# A nanobody against a Micrococcaceae HMA domain-containing protein

The surface covered by this nanobody comprises neighbouring β-strands, adjoining loops and the C-terminal tail of an HMA domain-containing protein from Micrococcaceae. Every structure and binding outcome described here was computed, not measured.

Target sequence: MTTHASPASLAAPADDRQDWQTRVLSVPGLDGAAPIGGGCCAIAADDAVREELESWPGITVENIDSAAEIVTVRLQRGESGRLADAVEAVRDLGFPGAGATTL

Starting nanobody: QVQLQESGGGLVQPGGSLRLSCAASGSISGLLVLGWYRQAPGKQREQVATIYGTSYTEYADSVKGRFTISRDNAKNTVYLQMNSLKPEDTAVYYCNAERFGSGDEVETSWGQGTQVTVSS

A model of the two together, with the target as the first chain:
């Protein structure tokens, strides 16, 4: 398990006072995806995506719907750039078509 | 772009019930986020209920336990069942849908709104 060292002090001002917002990631290829990782220690694709996203401060995975190929997250308001970086990491994990809502 | 049409609004007494419907004029295949928002006079539009994908739902605290969102994909329709209505639920209710377009574009559709008034 790898933890990113994202500094919380770069978060938007008044984060604790702002609503958390729900965002949706589309992860094409998640439905029926093979386990991720090598050798004896591969993990389910859903778990790999969750671990990657939750390694980013201010991002919590609320739900993974593999059949719809979406992941629902909670994001501190003002962290859209952090979500974009996390999505890029999901693409690198093996889901190059991954994207997130911008609204 | 999917066009959305709300119906089912009206005048109702406190404690009453209404069911709002949101009919989509195009295919709802790929509509991954469907929801209801409301806007009372002088207030910002607020989320009421959202369904993400097939079954994950989210509700505003003020409506939890009273309102239920559902989708019927065969009818291309999203519903909001509103029970135990209160005067503070008075607002114009809007249906919303999002889907992913090409690239990272999100396509958002809004209905025109239906008025719900809770008053004796």
């Amino acid at each position: 398990m790898t933890t990113h060292a994202s500094p919380a002090s770069l978060a938007a001002p008044a984060d604790d006072r702002q609503d958390w917002q729900t965002r949706v990631l589309s992860v094409p290829g998640l439905d029926g995806a093979a386990p991720i990782g090598g050798g004896c220690c591969a993990i389910a694709a859903d778990d790999a995506v969750r671990e990657e996203l939750e390694s980013w401060p201010g991002i919590t995975v609320e739900n993974i719907d593999s059949a719809a190929e979406i992941v629902t997250v909670r994001l501190q308001r003002g962290e859209s750039g952090r979500l974009a970086d996390a999505v890029e990491a999901v693409r690198d994990l093996g889901f190059p078509g991954a994207g997130a809502t911008t609204l | 772009q999917v066009q959305l049409q709300e119906s089912g609004g009206g005048l109702v007494q406190p404690g009453g019930s209404l069911r709002l419907s949101c009919a989509a004029s195009g295919s709802i295949s790929g509509l991954l986020v469907l929801g209801w928002y409301r806007q009372a006079p002088g207030k910002q539009r607020e989320q009421v209920a959202t369904i993400y994908g097939t079954s994950y739902t989210e509700y505003a605290d003020s409506v939890k336990g009273r309102f239920t969102i559902s989708r019927d994909n065969a009818k291309n329709t999203v519903y909001l069942q509103m029970n135990s209505l209160k005067p503070e639920d008075t607002a114009v209710y809007y249906c919303n849908a999002e889907r992913f377009g090409s690239g990272d574009e999100v396509e958002t559709s809004w209905g025109q709104g239906t008025q719900v008034t809770v008053s004796s």

Residues are numbered sequentially along each chain, without an antibody numbering scheme, and all mutations belong to the binder. Initially, the binder's CDR1 lay against target Val24 and Ile70, CDR2 spanned the strands from target Thr22 to Asp65, and CDR3 reached target Ser26, Arg91 and the tail.

## 1. Glu98Asn, Gly103Asn and Asp104Gly

In CDR3, Glu98 grazed target Thr101 and Leu103, Gly103 had no stable partner, and Asp104 formed a salt bridge with target Arg91. After these mutations, the binder was predicted to bind much more tightly.

The pose shifted, bringing binder Asn98, Phe100 and Val106 against target Leu103. Shedding acidic side chains may have let the loop settle on this hydrophobic residue, outweighing the lost salt bridge. All three mutations were carried forward.

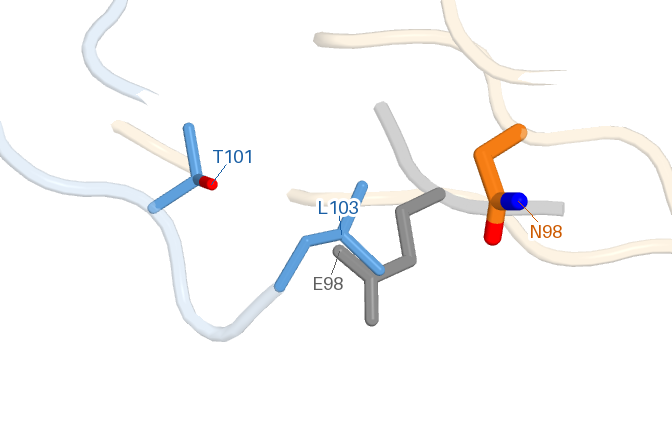
Glu98Asn near target Thr101 and Leu103, with the old side chain gray, the new one orange and target residues blue. In every panel, a dashed line is a polar contact in that particular model; the text goes by what most predictions agree on, which may be fewer bonds.

## 2. Phe100Leu and Ser102Ile

Binder Phe100 rested on target Val24, Ile70, Thr101 and Leu103, while Ser102 made no lasting contact. The predicted effect of this pair was to strengthen binding.

Leu100 retained target Thr101, and Ile102 reached target Pro28. The backbones of binder Gly101 and Asn103 gained hydrogen bonds to target Ser26 and Gly97, respectively, suggesting a better-seated loop. Both mutations were kept.

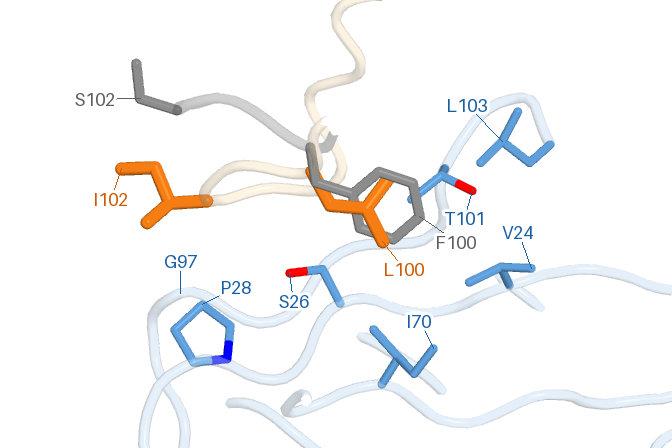
Phe100Leu and Ser102Ile among target residues including Ser26, Pro28, Gly97 and Thr101.

## 3. Asn98Ile and Gly101Asp

Binder Asn98 lay against target Leu103, and the Gly101 backbone bonded to target Ser26. Swapped into the best design so far, these mutations severely impaired modelled binding.

Ile98 still met target Leu103, but the pose moved and the backbone bonds to target Ser26 and Gly97 disappeared. Either mutation could have unseated CDR3.

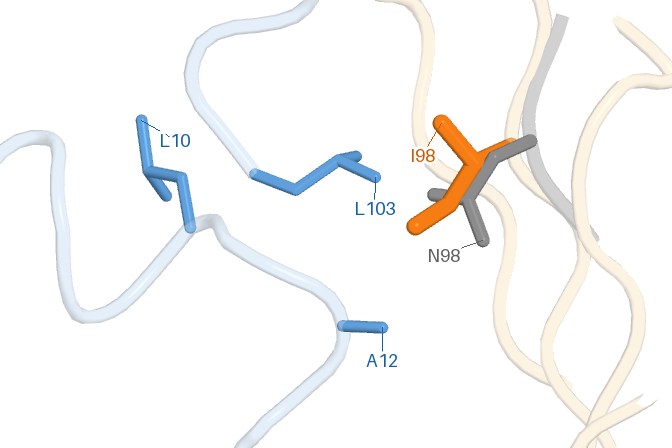
Asn98Ile with target Leu10, Ala12 and Leu103, the old binder superimposed on the new pose.

## 4. Leu100Arg and Gly104Tyr

Binder Leu100 contacted target Thr101, and Gly104 skimmed the tail from target Gly99 to Thr102. The mutations made this candidate, by prediction, a far looser binder.

No reliable binding arrangement emerged. A charge replacing a hydrophobic contact, or a ring crowding the tail, might have been responsible.

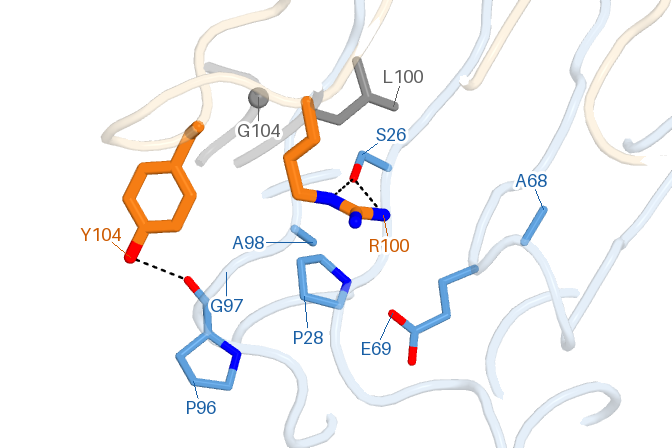
Leu100Arg and Gly104Tyr with target residues including Ser26, Pro28 and Gly97.

## 5. Tyr52Ala and Tyr56Phe

In CDR2, Tyr52 covered target Thr22 and Val24, and Tyr56 covered target Glu62, Asn63 and Thr72. After both mutations, the binder was expected to bind much more loosely.

Its placement became uncertain. Losing the ring at 52 plausibly uncovered the strand surface, although the hydroxyl at 56 was removed too.

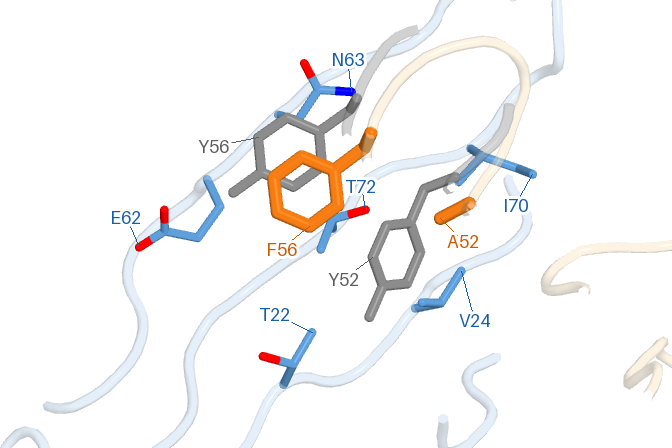
Tyr52Ala and Tyr56Phe beside target residues including Thr22, Val24, Glu62 and Asn63.

## 6. Thr54Tyr, Tyr56Leu and Asn103Met

Binder Thr54 hydrogen-bonded to target Asp65, Tyr56 lay over target Glu62, Asn63 and Thr72, and Asn103 bonded to target Gly97. The computed effect was to leave binding about as it was.

Tyr54 and Met103 preserved the backbone bonds, which need no particular side chain, and Leu56 covered the same patch. Added contacts with target Ala67, Ala68 and Arg91 brought no net gain, and the candidate was not retained.

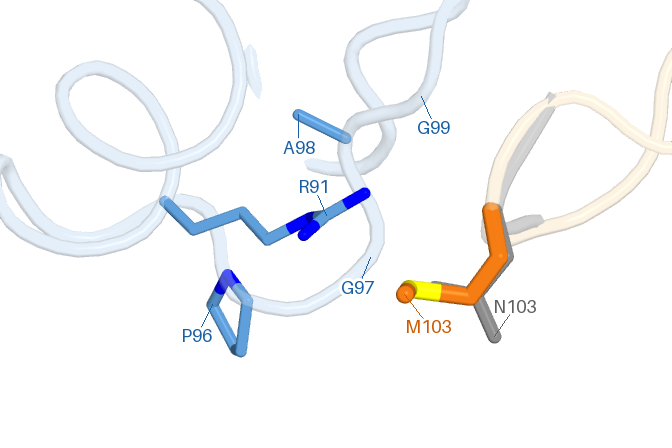
Asn103Met near target Arg91 and Pro96 to Gly99.

## 7. Asn98Asp and Gly101Val

Binder Asn98 touched target Leu103, and Gly101 bonded to target Ser26. Introducing these mutations sharply impaired predicted binding.

The complex could not be modelled with confidence. A carboxylate beside the target's terminal leucine may have been unfavourable, or β-branched valine may have strained the loop.

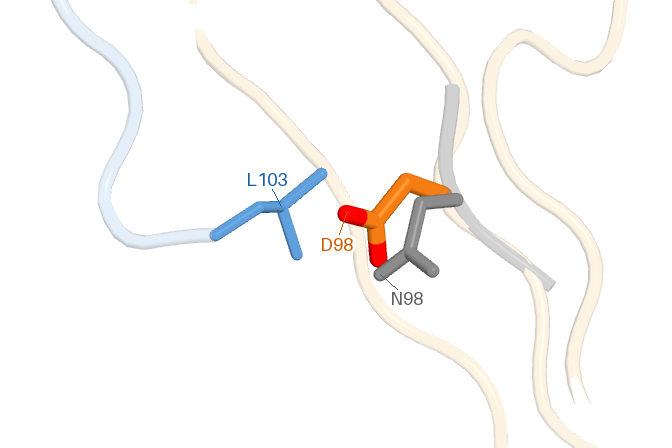
Asn98Asp near target Leu103, the variant superimposed on the earlier design's pose.

## 8. Tyr52Asn and Ile102Glu

Binder Tyr52 sat on target Thr22 and Val24, and Ile102 on target Pro28. Relative to the best design so far, the candidate was predicted to be a much looser binder.

No dependable pose was found. Both mutations put polar groups at largely nonpolar contacts, a likely source of the loss.

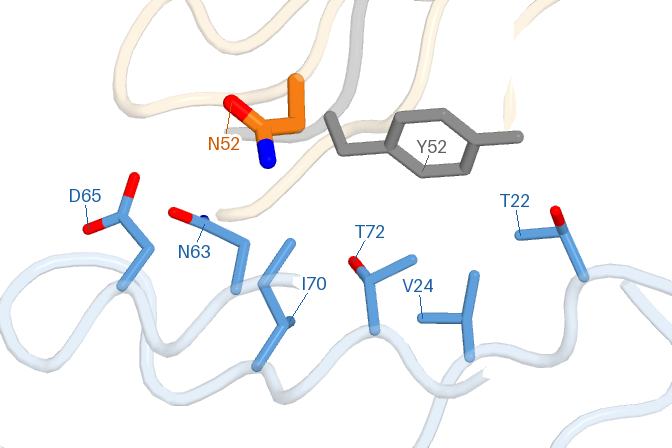
Tyr52Asn near target Thr22, Val24 and Ile70, the variant overlaid on the earlier design's pose.

## 9. Asn103Gly and Gly104Glu

Binder Asn103 shared a backbone hydrogen bond with target Gly97, while Gly104 brushed the tail. After these mutations, the binder was expected to bind much as before.

The pose shifted, both new residues only grazed the target, and the bonds to target Ser26 and Gly97 vanished. The contacts did not explain this tolerance. Neither mutation was kept.

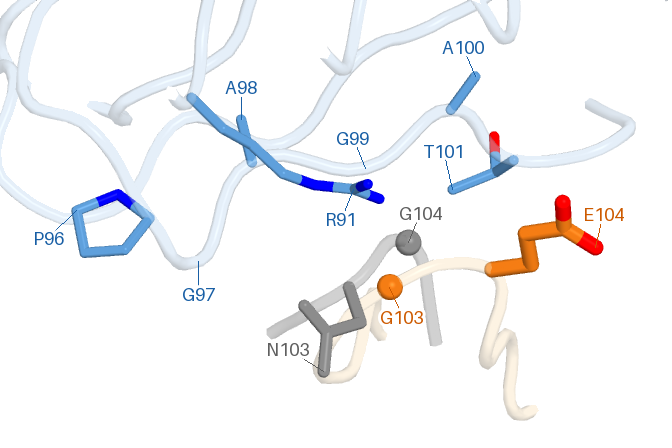
Asn103Gly and Gly104Glu beside target Arg91 and Pro96 to Thr101.

## 10. Asn98Ile and Ile102Thr

Binder Asn98 and Ile102 rested on target Leu103 and Pro28, respectively. The modelled effect of mutating them was to weaken binding greatly.

In a shifted pose, Ile98 scarcely reached target Leu103, Thr102 had no steady partner, and binder Leu100 left target Thr101. Isoleucine at 98 had again accompanied a displaced binder, suggesting that hydrophobicity alone was insufficient there.

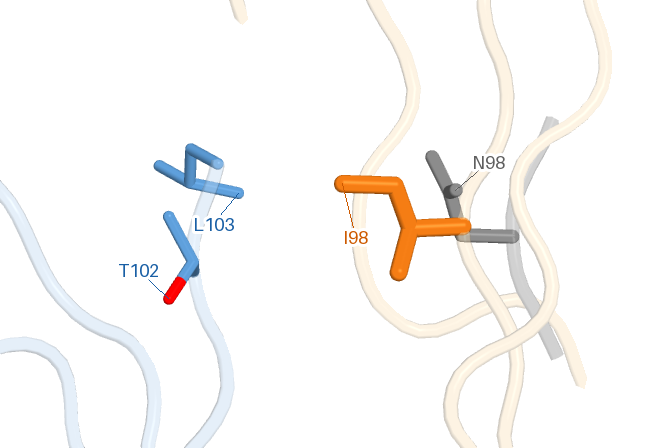
Asn98Ile near target Thr102 and Leu103.

## 11. Gly30Ser and Leu32Met

In CDR1, Gly30 made no persistent contact, and Leu32 touched target Ala68 and Ile70. Placed in the best design so far, the pair boosted predicted binding.

Ser30 also lacked a partner, and Met32 contacted only target Ala68, so the contacts offered no clear explanation. Serine may have steadied the loop, or flexible methionine may have fitted more easily. Both were carried forward.

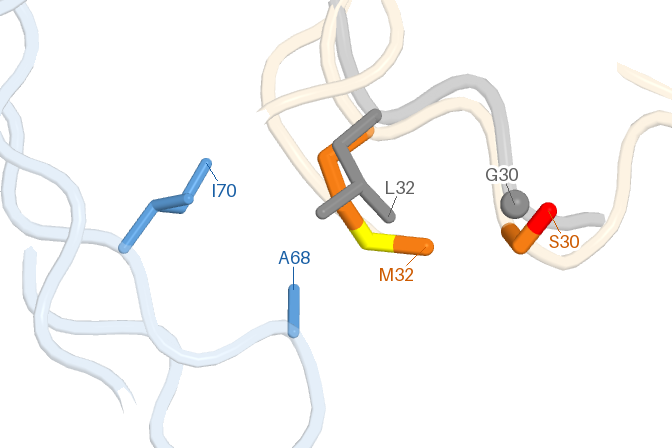
Leu32Met and Gly30Ser with target Ala68 and Ile70.

## 12. Ile102Ser and Val106Leu

Binder Ile102 now lay against target Gly97, and Val106 against target Thr101 and Leu103. These mutations were predicted to make a far looser binder.

Ser102 lost its hold, Leu106 kept only target Thr101, and binder Leu100 disengaged from that residue. Poorer nonpolar packing along the tail was a likely cause.

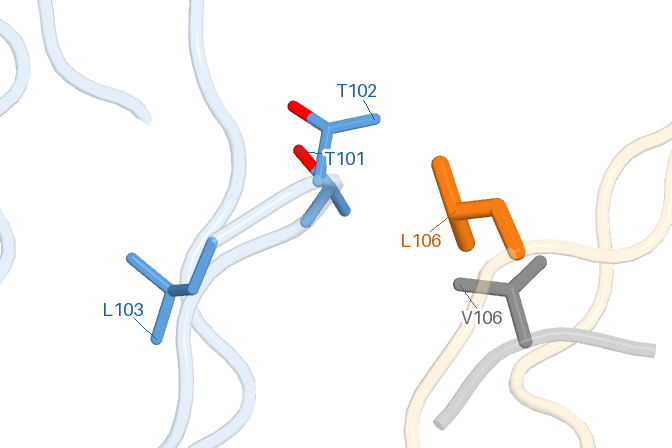
Val106Leu beside target Thr101, Thr102 and Leu103.

## 13. Gly104Ser and Val106Ile

Binder Gly104 lightly touched the tail, and Val106 bridged target Thr101 and Leu103. After these small enlargements, the binder was expected to bind far more loosely.

Ser104 gained a hydrogen bond to the backbone of target Ala100, but Ile106 lost target Thr101 and binder Ile102 left target Gly97. The added bulk may have disturbed a close fit.

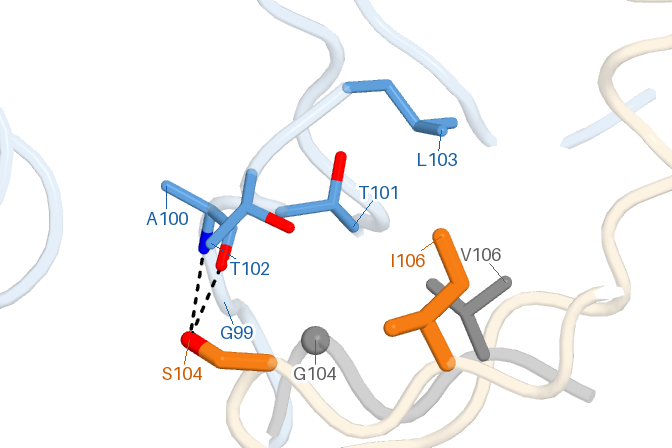
Gly104Ser and Val106Ile along target Gly99 to Leu103.

## 14. Met32Ile and Asn103Gly

Binder Met32 contacted target Ala68, and Asn103 bonded to target Gly97. Their replacement weakened computed binding considerably.

Ile32 met target Ile70 and Leu103 instead, while CDR3 lost its links to target Ser26 and Gly97. Glycine at 103 had been tolerated in candidate 9, casting suspicion on branched Ile32, although the accompanying residues differed.

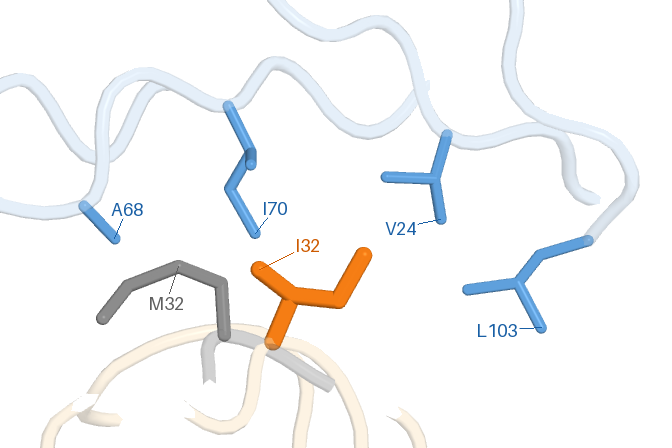
Met32Ile among target Val24, Ala68, Ile70 and Leu103.

## 15. Gly101Lys and Ile102Ala

Binder Gly101 bonded to target Ser26, and Ile102 leaned on target Gly97. Swapped in together, the mutations did not appreciably alter predicted binding.

Lys101 preserved the backbone bond, while Ala102 just reached target Pro28 and Gly97. Apparently 101 could accept a long side chain and 102 a small nonpolar one. Neither was adopted.

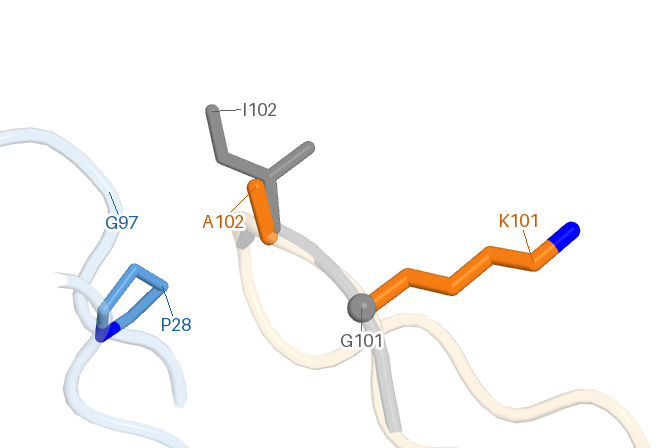
Ile102Ala and Gly101Lys near target Pro28 and Gly97.

## 16. Tyr52Leu and Thr54Tyr

Binder Tyr52 covered target Val24, and Thr54 hydrogen-bonded to target Asp65. The mutations yielded a much looser binder in the prediction.

The pose was unresolved. Since Tyr54 had been tolerated in candidate 6, the likelier cause was Leu52, which is hydrophobic but lacks a flat ring.

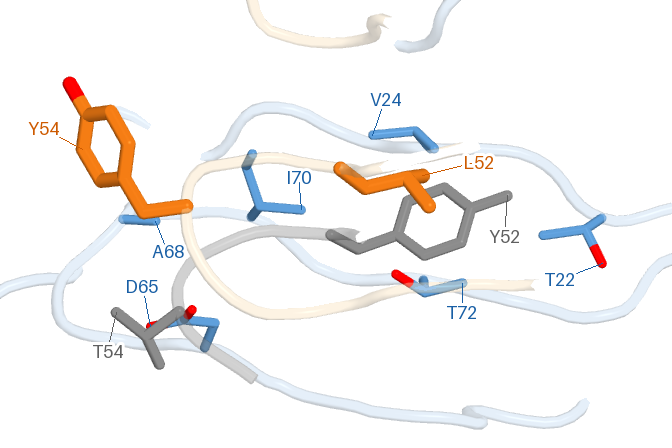
Tyr52Leu and Thr54Tyr with target residues including Val24, Asp65 and Ile70.

## 17. Tyr52Phe and Gly101Leu

Binder Tyr52 lay on target Val24, and Gly101 bonded to target Ser26. After these mutations, the binder was predicted to bind about as before.

Phe52 and Leu101 maintained both interactions, and binder Leu100 gained target Ile70. The ring at 52 therefore seemed to matter more than its hydroxyl. The best design so far was unchanged.

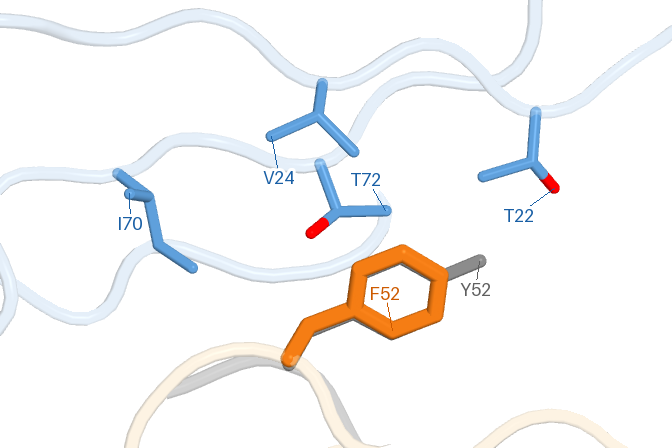
Tyr52Phe beside target Thr22, Val24, Ile70 and Thr72.

## 18. Ile102His, Gly104Asn and Val106Phe

Binder Ile102 touched target Gly97, Gly104 skimmed the tail, and Val106 met target Thr101 and Leu103. The expected effect was to weaken binding markedly.

Phe106 additionally reached target Val24, but the pose shifted, His102 found no partner, and the backbone bonds to target Ser26 and Gly97 broke. The bulkier loop probably sat poorly against the tail.

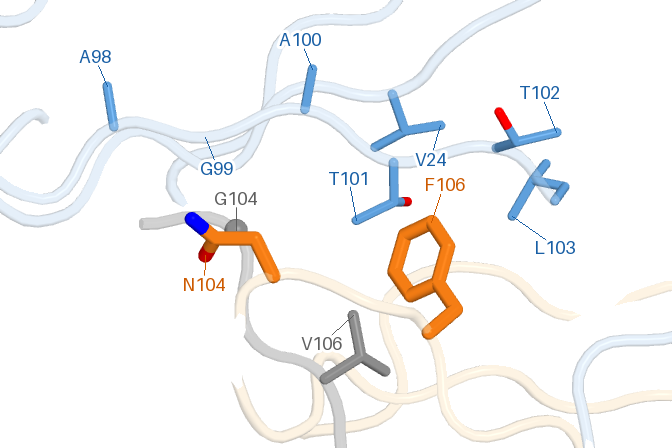
Gly104Asn and Val106Phe near target Val24 and Ala98 to Leu103.

## 19. Thr54Ser and Gly104Arg

Binder Thr54 hydrogen-bonded to target Asp65, and Gly104 lay lightly along the tail. Added to the best design so far, these mutations strongly impaired modelled binding.

Ser54 kept its bonds. Arg104 pressed against the tail and bonded to target Gly97, but approached the like-charged target Arg91. Repulsion and bulk plausibly drove the accompanying pose shift, which broke the backbone bonds of binder Gly101 and Asn103.

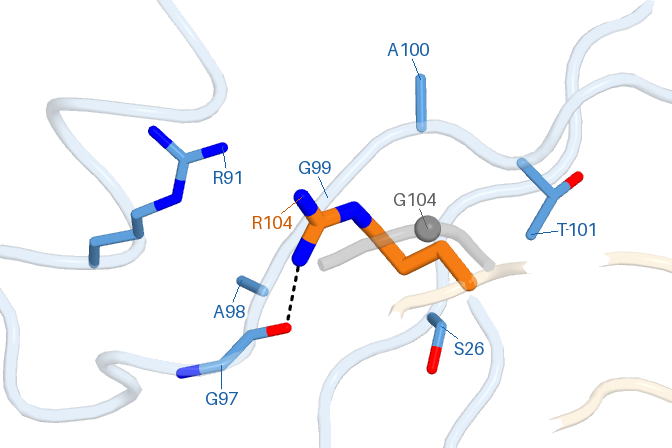
Gly104Arg near target Ser26, Arg91 and Gly97 to Thr101.

## What the target wants from a binder

Candidate 11 was the best overall, combining Gly30Ser, Leu32Met, Glu98Asn, Phe100Leu, Ser102Ile, Gly103Asn and Asp104Gly. Its interface was confidently modelled, and its predicted binding far exceeded that of the starting nanobody.

Final nanobody: QVQLQESGGGLVQPGGSLRLSCAASGSISSLMVLGWYRQAPGKQREQVATIYGTSYTEYADSVKGRFTISRDNAKNTVYLQMNSLKPEDTAVYYCNANRLGINGEVETSWGQGTQVTVSS

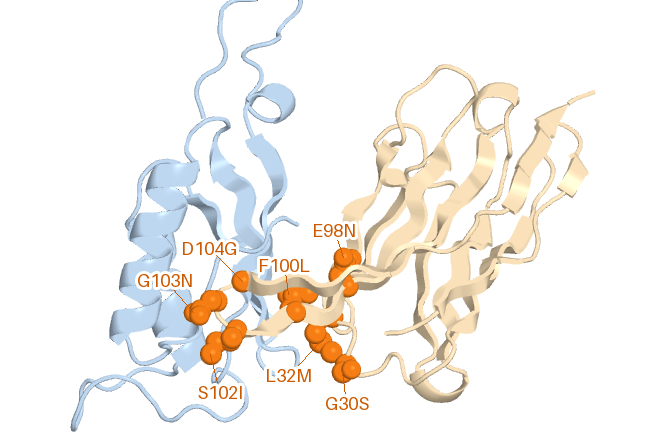
The final complex, with the target pale blue, the binder pale orange and side chains differing from the start as orange spheres.

Mutations always came in groups, so preferences at single positions remain inferences. On the strands, the predictions favour an aromatic ring at binder 52 over target Val24, hydrogen bonding from binder 54 to target Asp65, and tyrosine or leucine at binder 56 over target Glu62, Asn63 and Thr72. They favour binder Met32, paired with Ser30, beside target Ala68. In the final model, binder Glu58 also bonded to target Thr22, and framework Asp61 paired with target Arg17.

Around target Thr101 and Leu103, the predictions favour a compact CDR3 with Asn98, Leu100, Gly104 and Val106, and a nonpolar residue at 102 near target Gly97. Binder positions 101 and 103 bond through their backbones to target Ser26 and Gly97 and allow some side-chain variety.

The predictions argue against removing the ring at binder 52, placing isoleucine or aspartate at 98, making 102 polar, enlarging 106, or bringing positive charge near target Arg91. Every replacement of binder Gly104 except glutamate accompanied a large predicted loss, even when it added a hydrogen bond.